# Substitutions in a nanobody directed at a Methyloversatilis globin

An arginine stands out from the helical surface considered here, its long, positively charged side chain set among leucine, valine and methionine residues, with glutamates farther out. The surface belongs to the target, a bacterial-like globin family protein from Methyloversatilis, and the binder is a nanobody (VHH). All structures and outcomes are computed rather than measured, each effect coming from a comparison of modelled interfaces.

Target sequence: MTSGATRPPSMFQQIGGEAPLRRLVNAFYDIVETHPDGAPVHALHQHGFGVAHLREAQFEFLCGFLGGPRYYAERMGHANLRQMHAHVAISQEEIVSWLRCMVHAIEATDIPMDVAPKLMQHLTRAAEALKNRP

Starting nanobody: QVQLQESGGGSVQAGGSLTLSCAASGYRKLTLEDGWFRQAPGKENEGVAAINIYGPSTTYADSVKGRFTISRDNAKDTVYLRMNSLKPEDTAIYYCASGAFSLRNPDGADYWGQGTQVTVSS

In silico complex, binder last:
Amino acid sequence: MTSGATRPPSMFQQIGGEAPLRRLVNAFYDIVETHPDGAPVHALHQHGFGVAHLREAQFEFLCGFLGGPRYYAERMGHANLRQMHAHVAISQEEIVSWLRCMVHAIEATDIPMDVAPKLMQHLTRAAEALKNRP
Amino acid sequence: QVQLQESGGGSVQAGGSLTLSCAASGYRKLTLEDGWFRQAPGKENEGVAAINIYGPSTTYADSVKGRFTISRDNAKDTVYLRMNSLKPEDTAIYYCASGAFSLRNPDGADYWGQGTQVTVSS
Repeated sequence: MTSGATRPPSMFQQIGGEAPLRRLVNAFYDIVETHPDGAPVHALHQHGFGVAHLREAQFEFLCGFLGGPRYYAERMGHANLRQMHAHVAISQEEIVSWLRCMVHAIEATDIPMDVAPKLMQHLTRAAEALKNRP
Repeated sequence: QVQLQESGGGSVQAGGSLTLSCAASGYRKLTLEDGWFRQAPGKENEGVAAINIYGPSTTYADSVKGRFTISRDNAKDTVYLRMNSLKPEDTAIYYCASGAFSLRNPDGADYWGQGTQVTVSS
């Protein structure tokens, strides 16, 4: 008996909900700190917040972004990606760095491989919308 | 097993055009970029162009901007390099690559083709 028979499952449901997403976010930040592909993103993080704050904020945002609980929007009053990044210089280099680290994180965690390409499509669209430098 | 198969290389006079293709077959792990590198005799590998396979983003080496265009047909799992206004210095073996890499850092390329020769005569 399935509760989702009349509506397609959200991306959040397809990846398995909060626990897998939190594992993905934690793996992502570990990779940002240690992998050469993460250096541009790591440099951005060192100018603002500690990594622990970034992990929770990104987890909260991605929950809502993927169709799950809207933790970030409820706490912050909005979830506008461009507004969230208005004071940060984001070029193609940072976007690609972020996406590469996400590929590594997906491979290092239990995200279903039949879902991973679709997840990357959503993440790529969101990341490329943040570009505010040539 | 994954294979990247380049085609479309050959000889052309300066000012001419060629289009390279790279078709992927078999299972491959999650990747982010498809792209082209080239190696001229006595020179190191040079990144030429790359495309994000999930979106429209492309990058090019300064030496080819405005002359080369990378594109992708997702239904055919094939990436193309249209090369216009070719110069003798474009003579090289061209390799396609797939992975999570940049033009300046090819170490993230998980899959490589065997290469196709492009020769541009003056």

Numbering runs sequentially along each chain and follows no antibody scheme. The arginine is target Arg100, and the nanobody approaches the site with its three binding loops, CDR1, CDR2 and CDR3. Every substitution is made in the nanobody, and each round is compared with the incumbent, the best design so far.

## Round 1: arginine in place of Tyr54

Arginine at this CDR2 position is predicted to weaken binding greatly. In the incumbent, Tyr54 lies against target Pro117, Met120, Gln121 and Thr124, whereas the variant cannot be placed reliably on the target. A broad aromatic ring suits the nonpolar parts of these side chains, and a flexible, charged replacement probably covers them poorly.

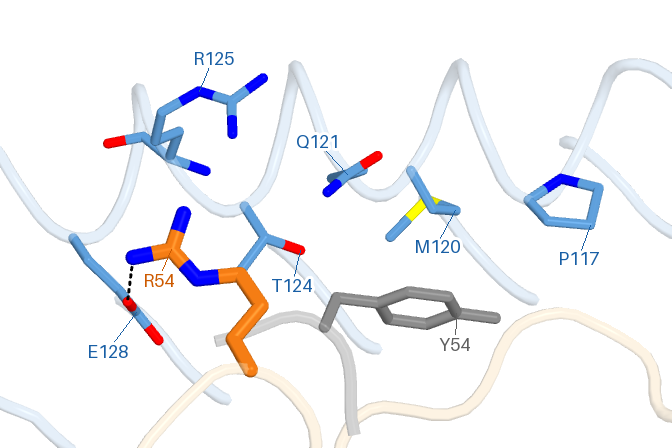
Arginine in place of Tyr54 near target Pro117, Met120, Gln121 and Thr124, with the old side chain gray, the new one orange and target residues blue. Throughout, dashed lines are the polar contacts of just the one model drawn; the discussion ignores those that don't recur across predictions.

## Round 2: tyrosine in place of Lys29, lysine in place of Gly55, glycine in place of Ser57, asparagine in place of Phe101

Together, these substitutions are predicted to be very harmful. Lys29 in CDR1 and Gly55 in CDR2 only graze target Glu107 and Thr124, respectively. Ser57 in CDR2 hydrogen-bonds to target Gln92, and Phe101 in CDR3 bonds through its backbone to target Arg100. Glycine lacks the serine hydroxyl, but the variant has no dependable binding mode, and no single change can be blamed.

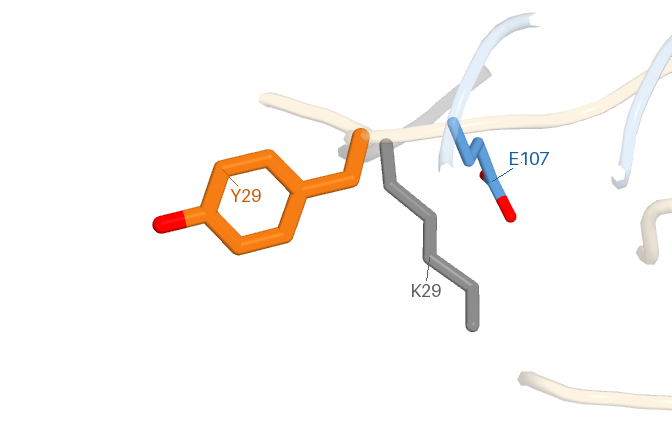
Tyrosine in place of Lys29 near target Glu107, overlaid on the earlier pose.

## Round 3: valine in place of Leu30, proline in place of Leu32, serine in place of Tyr54, tyrosine in place of Gly55

Predicted binding falls sharply with this combination. Both leucines belong to CDR1: Leu30 nestles among target Val103, Ile106, Ala116, Pro117 and Met120, while Leu32 rests on target Leu99 and Arg100. Shrinking both, along with Tyr54, plausibly strips away much of the hydrophobic contact, and proline also constrains the backbone. The variant's position on the target is uncertain.

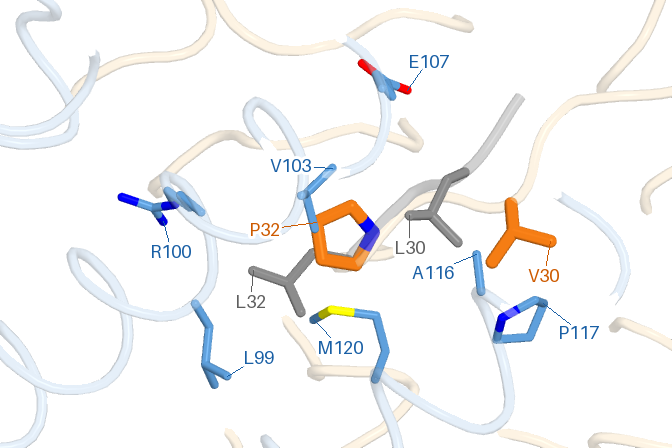
Valine and proline in place of Leu30 and Leu32 near target Leu99, Arg100, Val103 and Met120, overlaid on the earlier pose.

## Round 4: aspartate in place of Leu32

On its own, aspartate here is predicted to be severely harmful, and no convincing complex emerges. An acid might seem a natural partner for target Arg100, but Leu32 also covers target Leu99. The position probably calls for nonpolar contact, where a short carboxylate would give up its surrounding water for little return.

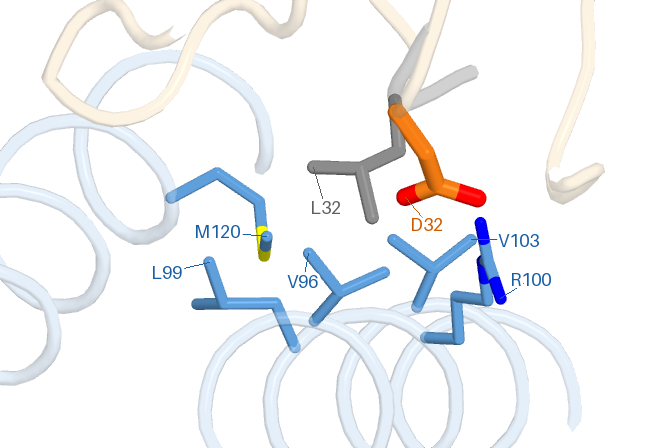
Aspartate in place of Leu32 near target Leu99 and Arg100, overlaid on the earlier pose.

## Round 5: methionine in place of Lys29, tyrosine in place of Leu30, histidine in place of Pro56, glutamate in place of Phe101

The four substitutions are predicted to weaken binding markedly, leaving the orientation unresolved. Tyrosine may be too large for the patch that Leu30 occupies, although the lost charge at 29 and the new one at 101 could also matter. Pro56, in CDR2, has no consistent target contact to lose.

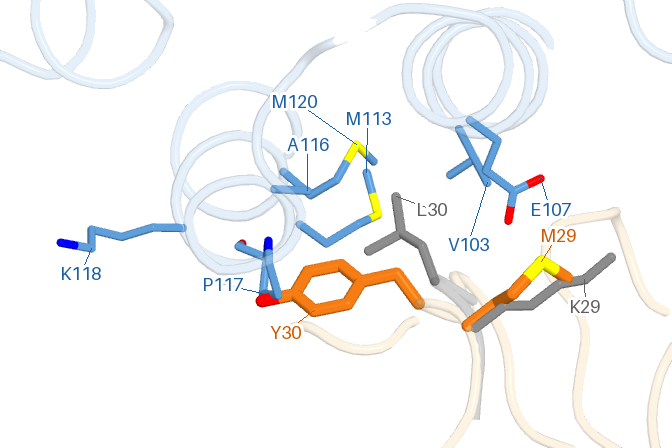
Tyrosine and methionine in place of Leu30 and Lys29 near target Val103, Glu107 and Met120, overlaid on the earlier pose.

## Round 6: lysine in place of Glu33

A large loss of predicted binding follows this charge reversal in CDR1. Glu33 forms a salt bridge with target Arg100, while the lysine variant finds no clear placement. Lysine both removes an attraction and brings a like charge toward the arginine, so repulsion is a plausible cause.

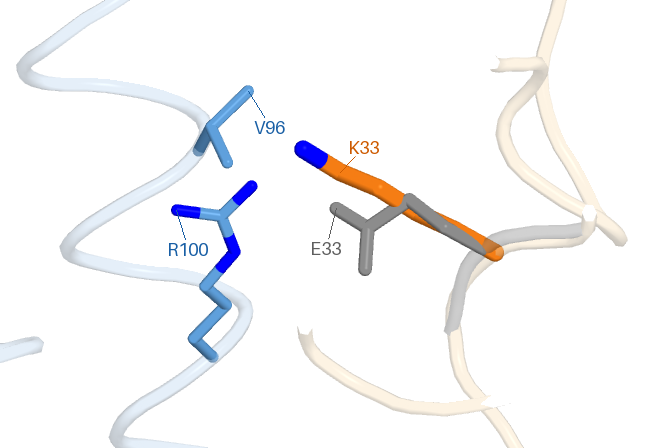
Lysine in place of Glu33 near target Val96 and Arg100, overlaid on the earlier pose.

## Round 7: tryptophan in place of Leu32, methionine in place of Glu33, tryptophan in place of Phe101, glutamine in place of Ser102

This set is predicted to be strongly harmful. All four original residues meet target Arg100, though Ser102 in CDR3 does so only lightly. Two tryptophans and a longer side chain at 102 may overcrowd the arginine, but without a trustworthy model of the complex this remains conjecture.

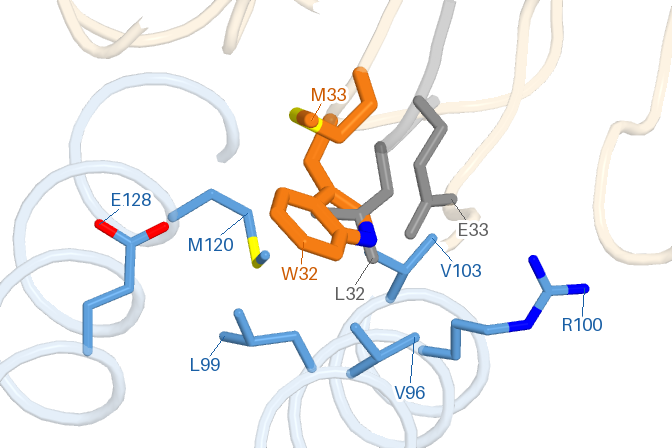
Tryptophan and methionine in place of Leu32 and Glu33 near target Val96, Leu99 and Arg100.

## Round 8: aspartate in place of Lys29

This single substitution is predicted to weaken binding drastically, and the complex becomes ill defined. The faint contact between Lys29 and target Glu107 hardly accounts for so large an effect. Charges act at a distance, however, and aspartate may turn a loose attraction to the glutamate into repulsion.

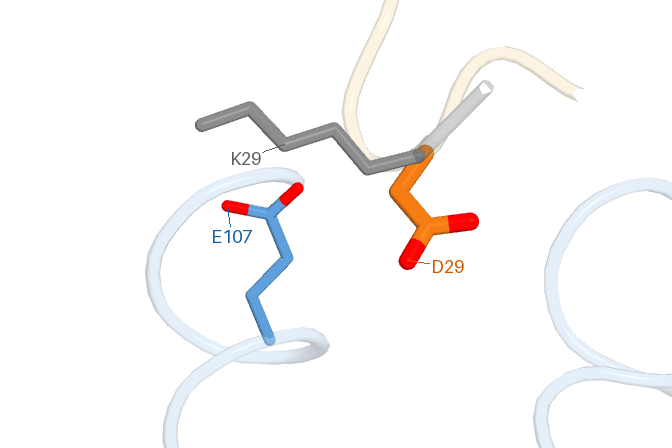
Aspartate in place of Lys29 near target Glu107, overlaid on the earlier pose.

## Round 9: threonine in place of Leu32, serine in place of Gly55, aspartate in place of Ser102

Binding is predicted to be far weaker with these three, and no reliable arrangement is found. Threonine is shorter and more polar than leucine and probably covers target Leu99 less well. The other two substitutions alter only glancing contacts, but their share cannot be separated here.

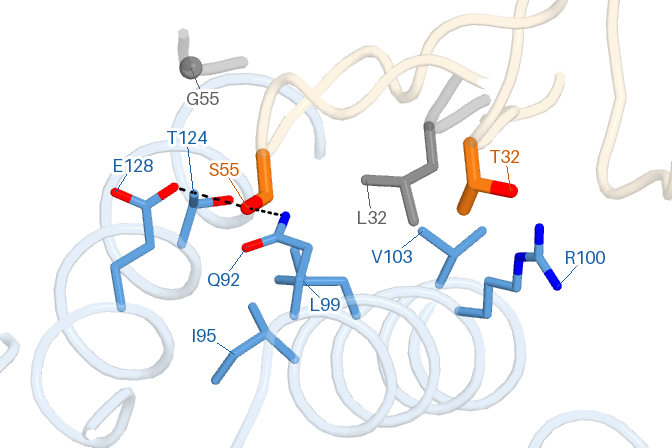
Threonine and serine in place of Leu32 and Gly55 near target Leu99, Arg100, Thr124 and Glu128.

## Round 10: arginine in place of Leu30

Arginine at 30 is predicted to be harmful, though less so than the preceding substitutions. The variant again lacks a credible placement. Leu30 sits among wholly nonpolar target residues, including Val103, Ile106 and Met120, which offer no partner for a charged group.

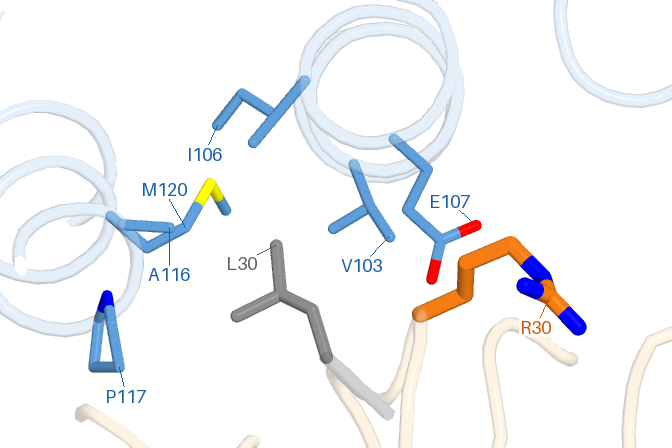
Arginine in place of Leu30 near target Val103, Ile106 and Met120, overlaid on the earlier pose.

## Round 11: phenylalanine in place of Leu30, alanine in place of Leu32, leucine in place of Pro56, glycine in place of Ala100

The prediction for this group is much weaker binding, with no settled fit to the target. Phenylalanine keeps position 30 hydrophobic but changes its shape, while alanine removes most of the side chain that meets target Leu99. Either may outweigh the change to the nanobody's Ala100, a CDR3 residue that just brushes target Asp37 and Arg100.

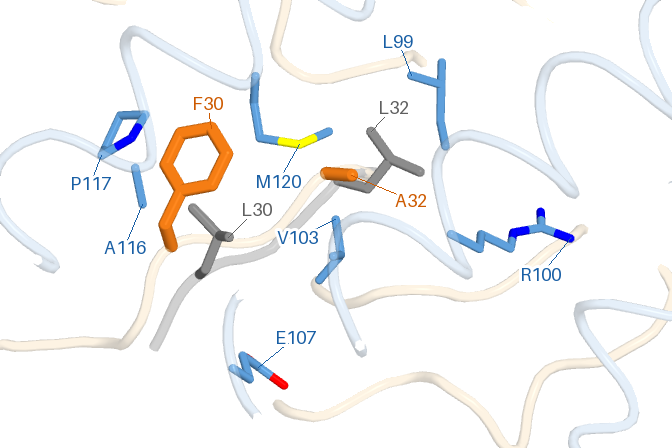
Phenylalanine and alanine in place of Leu30 and Leu32 near target Leu99, Val103 and Met120, overlaid on the earlier pose.

## Round 12: tyrosine in place of Leu30, valine in place of Leu32, serine in place of Gly55, asparagine in place of Ser57

These substitutions are jointly predicted to be very harmful, so the starting design remains the incumbent. Again one leucine grows and the other shrinks, which may spoil the fit of CDR1, and asparagine may not reproduce the bond from Ser57 to target Gln92. The modelled complex is too uncertain to distinguish these possibilities.

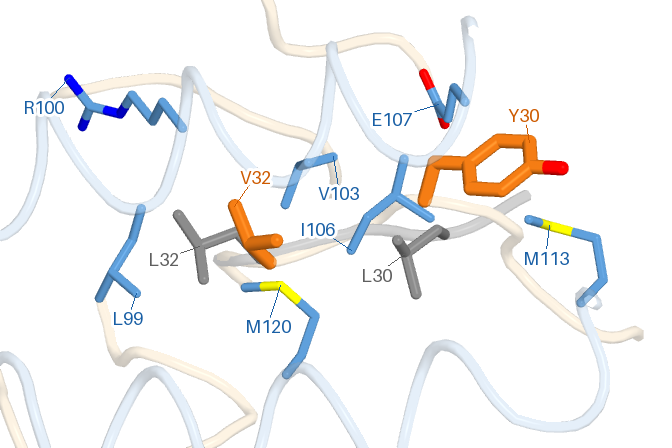
Tyrosine and valine in place of Leu30 and Leu32 near target Leu99, Val103 and Ile106, overlaid on the earlier pose.

## Round 13: leucine in place of Ala100

Leucine at this CDR3 position is predicted to strengthen binding greatly. Where alanine only skims target Asp37 and Arg100, leucine presses against target Arg100 and Val103. An arginine has a nonpolar stalk beneath its charged tip, and the longer side chain probably buries part of it together with the valine, extending the surface already covered by CDR1. The variant becomes the incumbent.

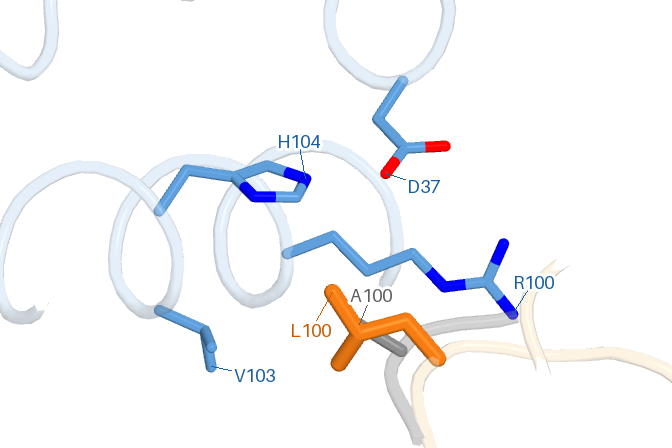
Leucine in place of Ala100 near target Asp37, Arg100, Val103 and His104.

## Round 14: serine in place of Gly55

Taken alone, serine here is predicted to be harmless but brings no clear gain. It keeps glycine's light touch on target Thr124 and adds an equally light one on Glu128. There is evidently room for a small side chain, which suggests that this substitution is not the main fault in rounds 9 and 12. The incumbent retains glycine.

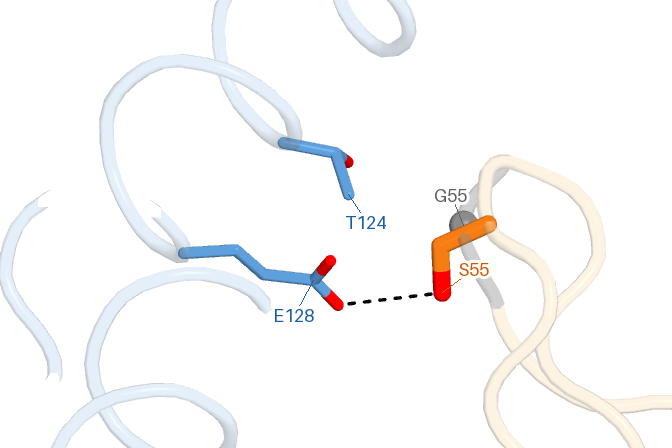
Serine in place of Gly55 near target Thr124 and Glu128.

## Round 15: lysine in place of Arg28, isoleucine in place of Asn52, lysine in place of Asp110

The trio is predicted to be helpful. In CDR3, Asp110 makes no lasting target contact, whereas Lys110 forms a salt bridge with target Glu107. In CDR2, Asn52 grazes target Leu99, and Ile52 instead lightly meets Gln92, Val96, Thr124 and Glu128. Neither residue at 28, in CDR1, holds a contact. The new charge pair is an appealing explanation, although it is not tested alone. All three substitutions are carried forward.

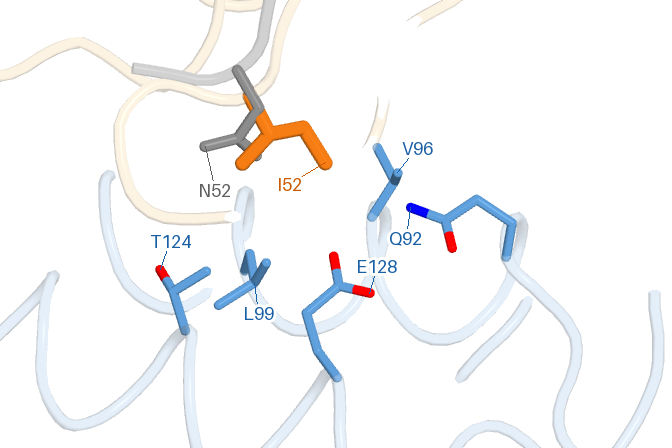
Isoleucine in place of Asn52 near target Gln92, Val96, Leu99, Thr124 and Glu128.

## Round 16: leucine in place of Glu33, valine in place of Ile53, serine in place of Gly55, valine in place of Ala109

This combination is predicted to strengthen binding, and all four substitutions enter the incumbent. Leu33 gives up the salt bridge to target Arg100 and only brushes that residue and Val96, while the nanobody's Leu100 gains a backbone hydrogen bond to the arginine. Ser55 now hydrogen-bonds to target Glu128, and Ser57 loses a bond it makes to the same glutamate in the previous incumbent. Positions 53 in CDR2 and 109 in CDR3 have no regular target contact before or after.

No one substitution can take the credit. The salt bridge is nevertheless dispensable in this setting, which suggests that the harm in round 6 owes more to the added positive charge than to the missing acid.

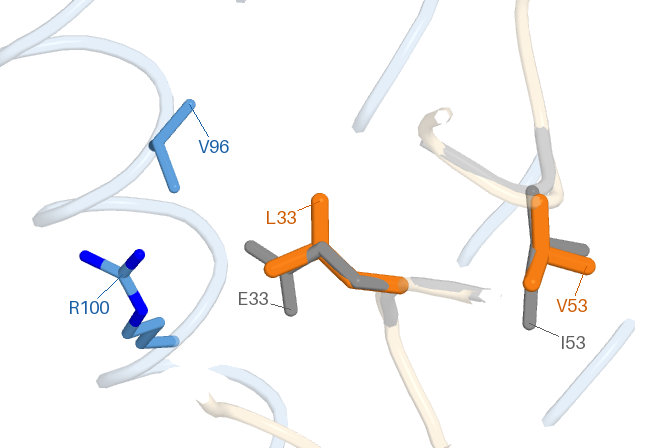
Leucine and valine in place of Glu33 and Ile53, shown with target Val96 and Arg100.

## Round 17: phenylalanine in place of Leu30, phenylalanine in place of Leu33, asparagine in place of Tyr54, glycine in place of Ser55

A steep drop in predicted binding accompanies this set, and the variant has no well-supported position. Asparagine lacks the ring that lies on target Pro117 and Met120, glycine lacks the hydroxyl that can reach target Glu128, and two phenylalanines may crowd CDR1. Any of these could contribute, and the incumbent stands.

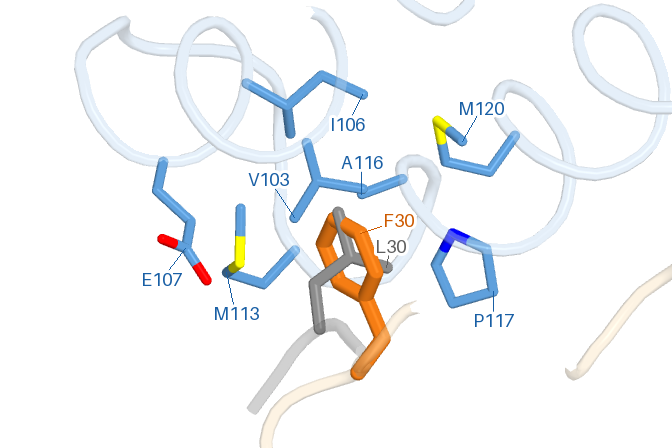
Phenylalanine in place of Leu30 near target Val103, Ile106, Ala116, Pro117 and Met120.

## Round 18: aspartate in place of Arg104

This charge reversal in CDR3 is predicted to leave binding essentially unchanged. Neither side chain keeps a contact with the target, so charge probably matters little here, in contrast to positions 29 and 33, which face charged target residues. The substitution is not retained.

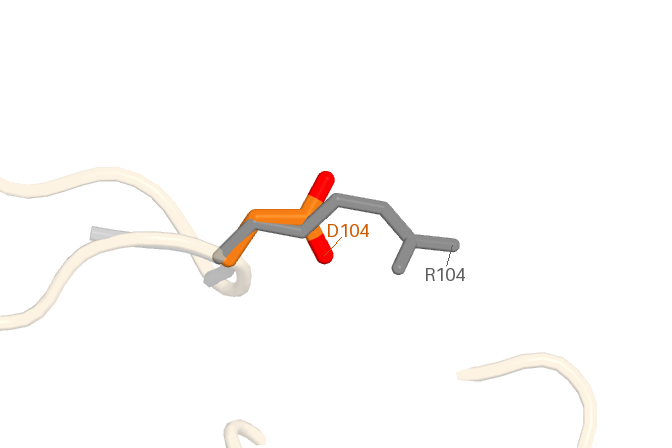
Aspartate in place of Arg104, with no target residue close enough to be drawn.

## The resulting design

The best design is the incumbent from round 16, which combines Leu100 with Lys28, Ile52 and Lys110 and with Leu33, Val53, Ser55 and Val109. It is predicted to bind far more strongly than the starting nanobody, and its interface is modelled with confidence.

Final nanobody: QVQLQESGGGSVQAGGSLTLSCAASGYKKLTLLDGWFRQAPGKENEGVAAIIVYSPSTTYADSVKGRFTISRDNAKDTVYLRMNSLKPEDTAIYYCASGLFSLRNPDGVKYWGQGTQVTVSS

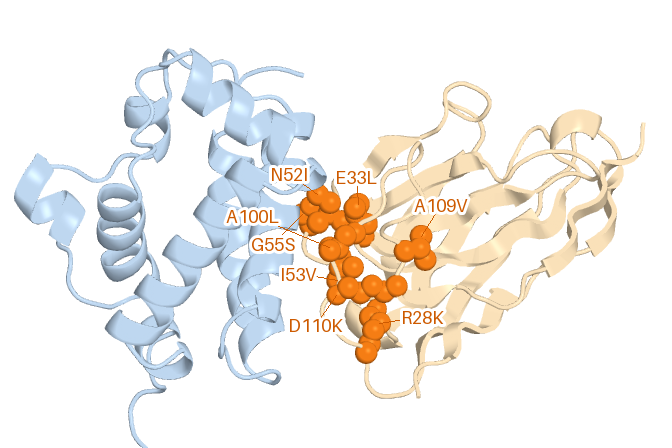
The whole final complex, with the target pale blue, the nanobody pale orange and side chains that differ from the start as orange spheres.

## What the target asks of a binder

The predictions favor a hydrophobic centre laid across the target's helices. Leu30 covers the patch around target Val103, Ile106 and Met120, Leu32 covers target Leu99 and the side of Arg100, and the ring of Tyr54 lies over target Pro117, Met120, Gln121 and Thr124. Leucine at nanobody position 100, which in the final model rests on target Val103 and His104, provides the only gain traced to a single substitution.

Around this centre, the favored design supplies polar partners: the backbones of Leu100 and Phe101 for target Arg100, Ser57 for target Gln92, Ser55 for target Glu128 and Lys110 for target Glu107. Their individual worth is less certain, and an acid at 33 is not required.

The predictions disfavor arginine at 30 or 54, aspartate at 32, and like charges facing each other, as with aspartate at 29 near target Glu107 or lysine at 33 near target Arg100. Larger and smaller residues at 30 and 32 also fare poorly, though only ever in combination with other substitutions, so leucine remains the best-supported choice at both.